# Tuning a nanobody against a bacterial PH domain-containing protein

A proline, sitting in a loop right next to a tryptophan, is the landmark of this site. The target is a bacterial PH domain-containing protein, possibly just one domain of it, and the binder is a 115-residue nanobody. All structures here are computed, and each mutation's effect is inferred from those predictions rather than measured.

Target sequence: MSDLRHPDLEIYIKSRSSEQVIQWLEQVCDSVQVLTQTATSCELELEFCDQYTSASLQQKVSGKAWSSLWFKSNPTPWDTDLDCALLASEQMATQIRCIKAGWEDNQENDESGEQWWRVEDNEKQLIDWKG

Starting nanobody: QVQLQESGGGLVQPGGSLRLSCAASGSVSSIFFMGWYRQPPGKQREWVATIFRNGNTLYADSVKGRFAISRDNAKNTVYLQMNDLKPEDTAVYYCNALMKGSQSWGQGTQVTVSS

Predicted complex (target, then binder):
Amino acid sequence: MSDLRHPDLEIYIKSRSSEQVIQWLEQVCDSVQVLTQTATSCELELEFCDQYTSASLQQKVSGKAWSSLWFKSNPTPWDTDLDCALLASEQMATQIRCIKAGWEDNQENDESGEQWWRVEDNEKQLIDWKG
Amino acid sequence: QVQLQESGGGLVQPGGSLRLSCAASGSVSSIFFMGWYRQPPGKQREWVATIFRNGNTLYADSVKGRFAISRDNAKNTVYLQMNDLKPEDTAVYYCNALMKGSQSWGQGTQVTVSS
């Protein structure tokens, strides 16, 4: 059994505005609908091959340089946050971070900080980051 | 499963052109998008271009205006038209297809741009 598909996905995006992230989503998704929008928050409905998920896009997280993009369910092409982060980093040309997840991670104490994937320039690296 | 077969690589002079092809077979209706990556000698693999289900395309900055990705749905084939080739475009070019829960990669085709 190799079903490692995450039930939702979340990535953190360096130095990209809501408009830039939405422009990327418009390429990747079959449709994008903005449901609500504030200065720092955007709620979206996204379509992937006739399936839909809600998504939340938040600006200025973890200081002011980061956005978070949360797909609240996973009809996406990606099994994991890392799969999404790898493609997003290439296509938006910026650093993407996502929390490292898996059975091994869930069994360990995170007292020194959570482990994250740092993805940039077709490279991935484990780092300690508090998100 | 999806199988990918690349073709069209070769030796070309600077300023020349090549067209790479990537024929997909198997469960092709399951493909979300296809693209091209390349691995220059001694460097990491890098993204080149993607074509999405809706026909939209994206390119790496280093190839914008010189490369064009396209698709022939009747032949289940994606093309990379490479124009104004430069020595730094020398690499093994890989076709990639992303499906829900998996990826497929071609075997790679060598492109060499040299005088």

Numbering runs sequentially along each chain, without an antibody numbering scheme. The landmark is the target's P77, which the starting nanobody surrounds with F32 and F33 of CDR1 and L98 of CDR3. CDR2 lies against the target helix bearing Q27 and V28, while the nanobody's framework meets another helical stretch at the target's E90 and Q91. Each round mutates the running best and is compared with it.

## Round 1: L98D

L98D, in CDR3, is expected to hurt badly. The binder's leucine rests against the ring of target P77, whereas the aspartate variant cannot be placed on the target with any confidence. Proline offers a hydrocarbon surface and no hydrogen-bond donor, so a carboxylate here probably gives up water and gets little back. The starting design remains the running best.

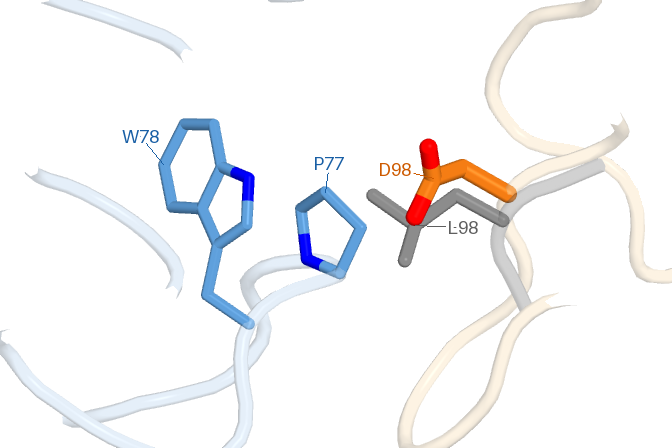
L98D near target P77 and W78, with the old side chain in gray, the new one in orange and target residues in blue. Dashes in these pictures mark polar contacts in a single prediction; the description keeps to bonds found in a majority of the models.

## Round 2: G101V

Changing CDR3 with G101V is also expected to do serious harm. The glycine only grazes the target's R5, P77 and D79, yet with valine the model finds no reliable binding mode. Glycine can fit tight spaces and adopt backbone angles that are difficult for other residues, and either property might be needed here. G101 stays.

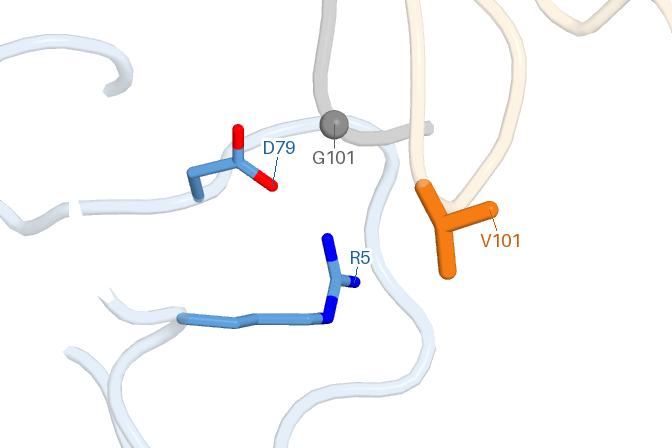
G101V with target R5 and D79.

## Round 3: L58E

With L58E in CDR2, the expectation is a large loss. The leucine lies against target Q27 and Q91, and the glutamate version has no trustworthy docked arrangement. Those glutamines have polar tips, but their methylene stems can make good nonpolar contacts. A plausible reading is that leucine covers these stems, a job poorly suited to a charged group. The mutation is dropped.

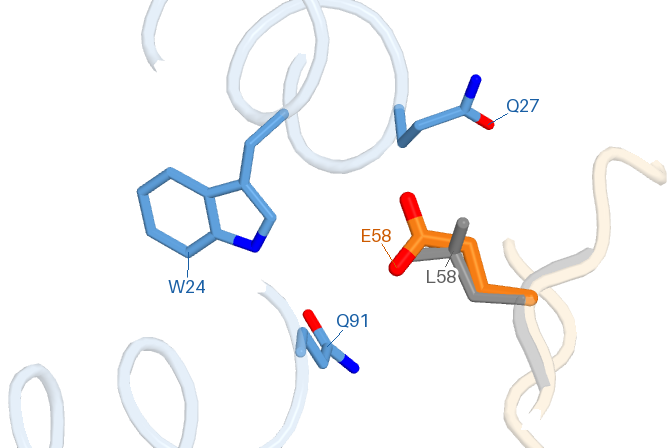
L58E, superimposed on the earlier design's pose, with target W24, Q27 and Q91.

## Round 4: L58T

L58T, at the same CDR2 position, is expected to hurt severely. Leucine's contacts with target Q27 and Q91 again give way to an uncertain placement. Threonine is neutral, so charge cannot be the whole story at this position. It is shorter and more polar than leucine, which suggests that both reach and hydrophobicity matter. The starting sequence stands.

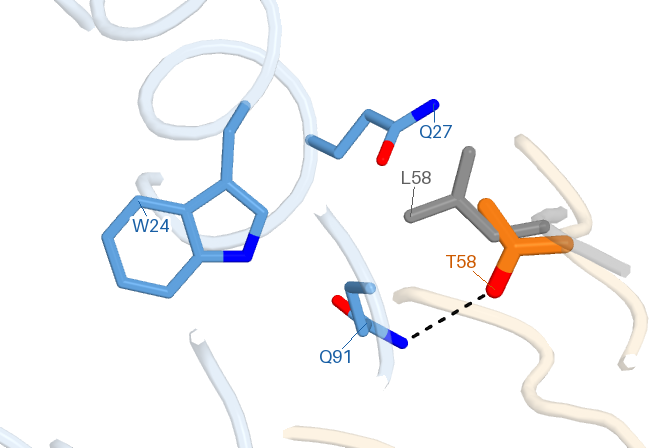
L58T with target W24, Q27 and Q91.

## Round 5: F32R

Next comes F32R in CDR1, which is expected to hurt a great deal. The binder's phenylalanine nestles among target F48, C49, T76 and P77, a largely nonpolar patch where a strand meets the proline loop. The arginine variant yields no dependable complex. A flexible, charged side chain probably cannot replace a rigid aromatic ring in a patch with no acidic partner. F32 is retained.

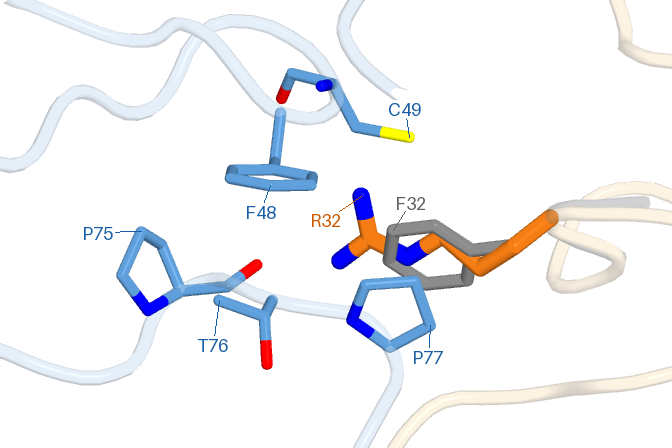
F32R, overlaid on the earlier design's pose, with target F48, C49, P75, T76 and P77.

## Round 6: K100R

K100R, in CDR3, is expected to help. The lysine touches target R5 and P75 and hydrogen-bonds to Q51. Arginine keeps the R5 contact but bonds to the backbone of P75 instead of to Q51.

Both residues put a positive charge near R5, so relief of repulsion is an unlikely explanation. More plausibly, the flat guanidinium group lies well against another arginine while donating a hydrogen bond to the loop's carbonyl oxygen. This variant becomes the running best.

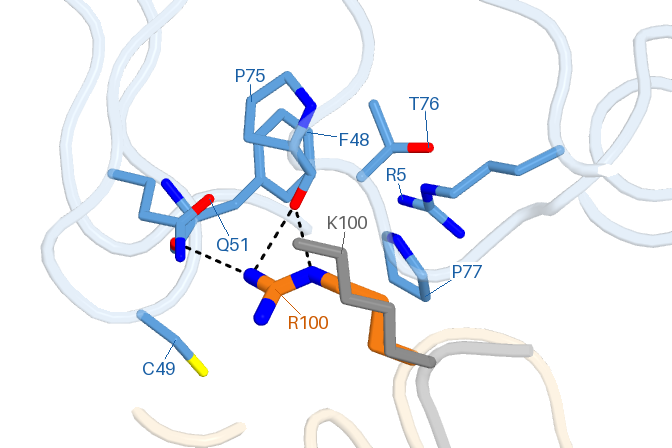
K100R with target R5, Q51 and the loop from P75 to P77.

## Round 7: F33Y and N54K

Together, F33Y in CDR1 and N54K in CDR2 are expected to hurt. The tyrosine keeps phenylalanine's contacts with target V28, P77 and L87 and adds a hydrogen bond to the V28 backbone. The lysine bonds to the backbone of target E26, just as the asparagine does.

Elsewhere, the binder's F52 loses touch with target Q91. These contacts do not clearly explain the decline, and neither mutation can be blamed individually. The running best still carries only K100R.

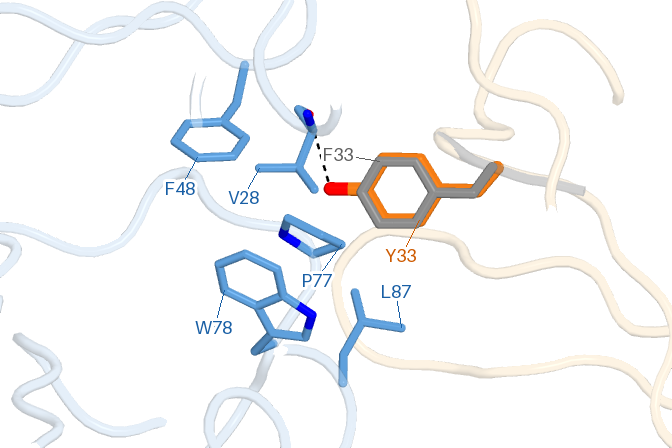
F33Y with target V28, F48, P77, W78 and L87.

## Round 8: G101T

A large drop is expected from G101T in CDR3. In the running best, the glycine makes a backbone-to-backbone hydrogen bond with target P77, while the threonine variant's position on the target is unresolved. Threonine and valine differ in polarity but both branch at the beta carbon. Their shared outcome points toward crowding or backbone strain where the two chains come close. Glycine is kept.

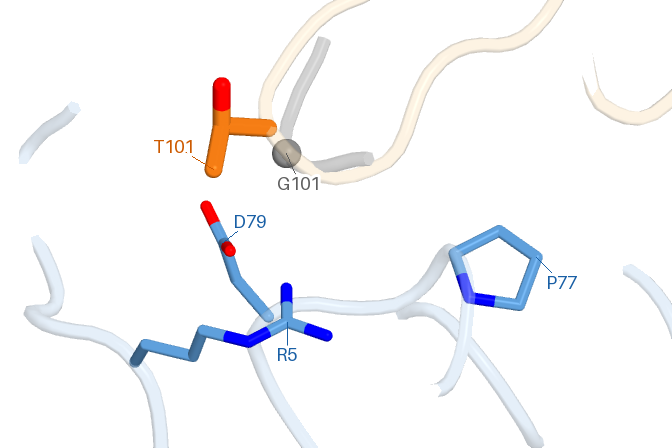
G101T, placed on the earlier design's pose, with target R5, P77 and D79.

## Round 9: L98M

L98M, back in CDR3, is expected to help. Methionine sits against target P77 as leucine does. Around it, the binder's F32 picks up a contact with target T76, and F33 loses its contacts with V28 and P77.

That mixed exchange is no clear explanation in itself. Methionine preserves the nonpolar character that aspartate removes, and its flexible, unbranched chain may fit the proline more comfortably. M98 joins R100 in the running best.

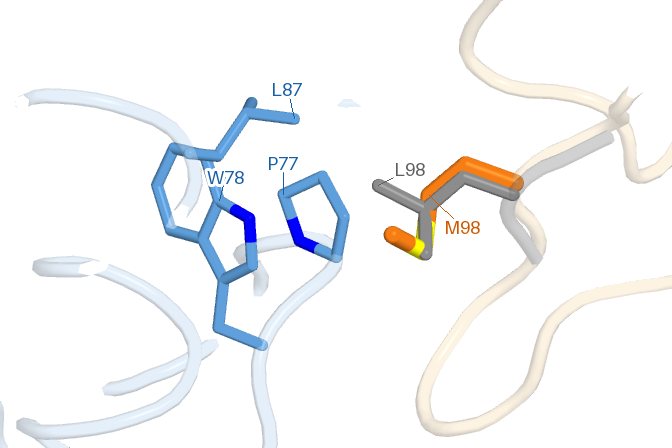
L98M with target P77, W78 and L87.

## Round 10: F33Y

On its own, F33Y in CDR1 is expected to help. In the current model the phenylalanine touches only target L87. Tyrosine reaches both L87 and P77 and hydrogen-bonds to W78, while the binder's N54 gains a bond to the backbone of target Q27.

The ring appears to supply nonpolar contact while the hydroxyl finds a polar partner. In round 7, alongside L98 and K54, that partner is the V28 backbone instead, so the tyrosine's value may depend on its surroundings. Y33 is carried forward.

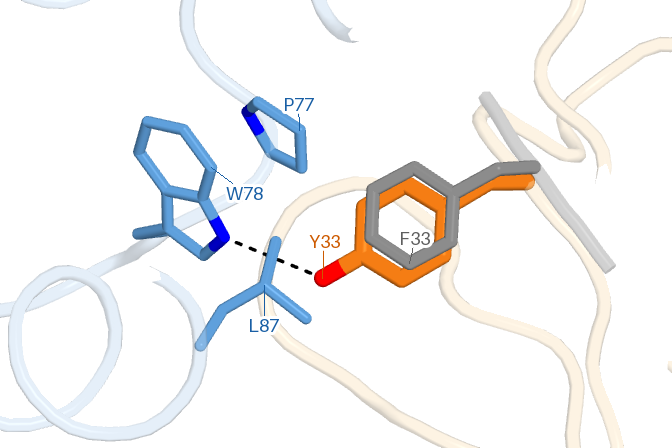
F33Y with target P77, W78 and L87.

## Round 11: T50W

The CDR2 mutation T50W is expected to be very damaging. Threonine hydrogen-bonds to target Q91, and with tryptophan the model cannot settle on a convincing complex. The much larger indole removes the hydroxyl and probably crowds the target's helix, though this one variant cannot separate the two effects. The running best keeps T50.

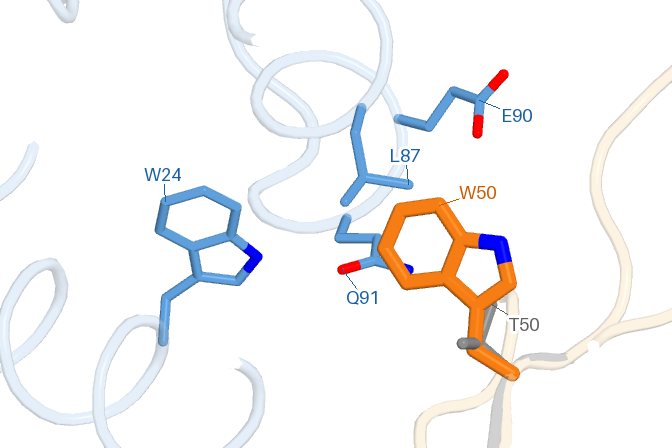
T50W, superimposed on the earlier design's pose, with target W24, L87, E90 and Q91.

## Round 12: R53S

R53S, also in CDR2, is expected to make little difference. Arginine forms a salt bridge with target D30 and leans on C49, whereas serine only brushes them. The binder's R100 also loses a hydrogen bond to the backbone of target T76.

The lost contacts would suggest a penalty, so they do not account for the outcome. Perhaps the salt bridge gains little over leaving both charges in water. With no clear gain, R53 stays.

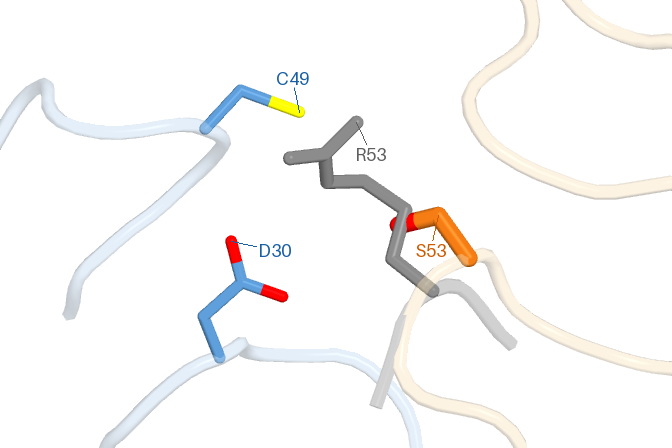
R53S with target D30 and C49.

## Round 13: N54K and M99T

The pairing of N54K in CDR2 with M99T in CDR3 is expected to help. The asparagine bonds to the target backbone at E26, Q27 and C29. Lysine bonds to the backbone at E26 and D30 and also lies along D30. Nearby, the binder's N56 shifts its backbone partner from target E26 to Q27. Position 99 has only marginal contact with target P77, as either methionine or threonine.

A long, positive side chain is a reasonable match for this acidic stretch. However, N54K is also part of the unfavorable pair in round 7, and neither mutation is tested alone, so the credit belongs to the combination. Both enter the running best.

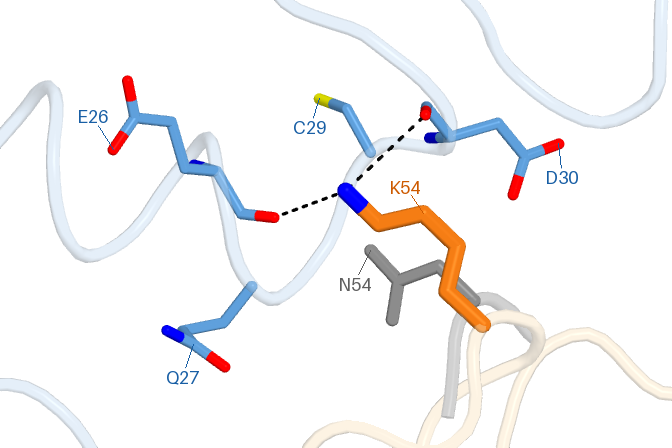
N54K with target E26, Q27, C29 and D30.

## Round 14: L58V and T99N

Combining L58V in CDR2 with T99N in CDR3 is expected to hurt. Valine keeps leucine's contact with target Q27 but no longer reaches Q91. Asparagine, like threonine, merely skims target P77. The shortened side chain at 58 fits the idea that this position must span both glutamines, although T99N could contribute too. Neither mutation is kept.

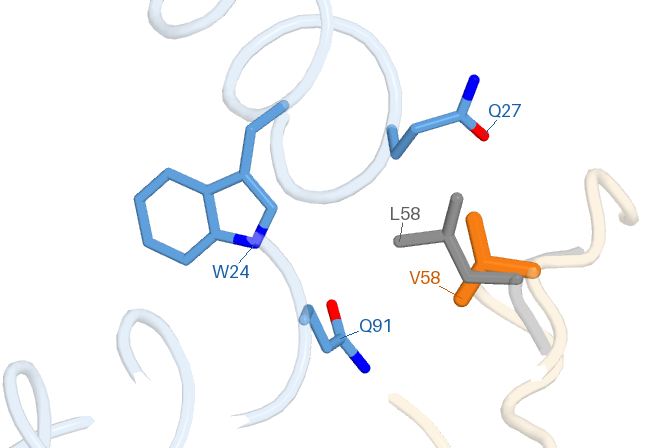
L58V with target W24, Q27 and Q91.

## Round 15: F32I and Y33F

F32I and Y33F, neighbors in CDR1, are together expected to hurt heavily. Isoleucine holds on to target C49 and P77 but lets go of F48 and T76. Phenylalanine at 33 still touches target P77 and L87 but cannot make the hydrogen bond to W78.

The changes spread further. The binder's Y37 no longer rests against target E90, M98 loses W78, and R100 trades its bond to the T76 backbone for one to Q51. Round 10 suggests that removing the hydroxyl costs something, and the smaller residue at 32 probably adds to that, but their shares are unknown. The running best is unchanged.

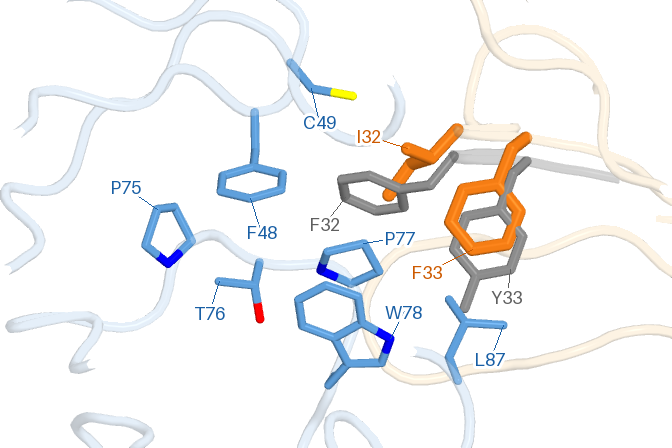
F32I and Y33F with target F48, C49, P75 through W78, and L87.

## The resulting design

The overall best is the design from round 13, carrying F33Y, N54K, L98M, M99T and K100R. It is predicted to bind far better than the starting nanobody, and its interface is modelled with confidence.

Final nanobody: QVQLQESGGGLVQPGGSLRLSCAASGSVSSIFYMGWYRQPPGKQREWVATIFRKGNTLYADSVKGRFAISRDNAKNTVYLQMNDLKPEDTAVYYCNAMTRGSQSWGQGTQVTVSS

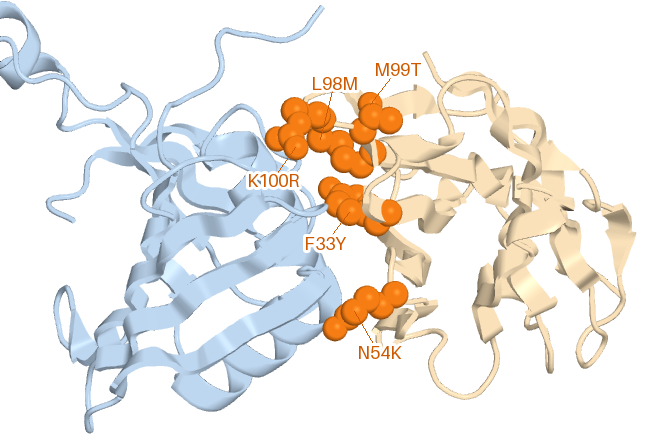
The whole final complex, with the target in pale blue, the binder in pale orange and side chains that differ from the start as orange spheres.

## What this target wants from a binder

The predictions favor a close, mostly nonpolar fit around the target's P77 loop. That means phenylalanine at binder position 32 to reach F48 and C49, tyrosine at 33 to touch L87 and bond to W78, and methionine at 98 against P77 and W78. Arginine at 100 bonds to the loop's backbone despite the nearby target R5, and glycine at 101 lets the two backbones meet.

Along the target's helices, the predictions favor leucine at binder position 58 to span Q27 and Q91, and a small polar threonine at 50 to bond to Q91. The binder's Y37 and W47 at E90, and F52 and N56 at Q27, complete the modelled interface but are untested. K54 near the target's E26 and D30 is supported only together with T99, and the salt bridge from R53 appears dispensable.

The changes to avoid, on these predictions, are charged residues at binder positions 32, 58 and 98, shorter side chains at 58, a bulky ring at 50 and beta-branched residues at 101.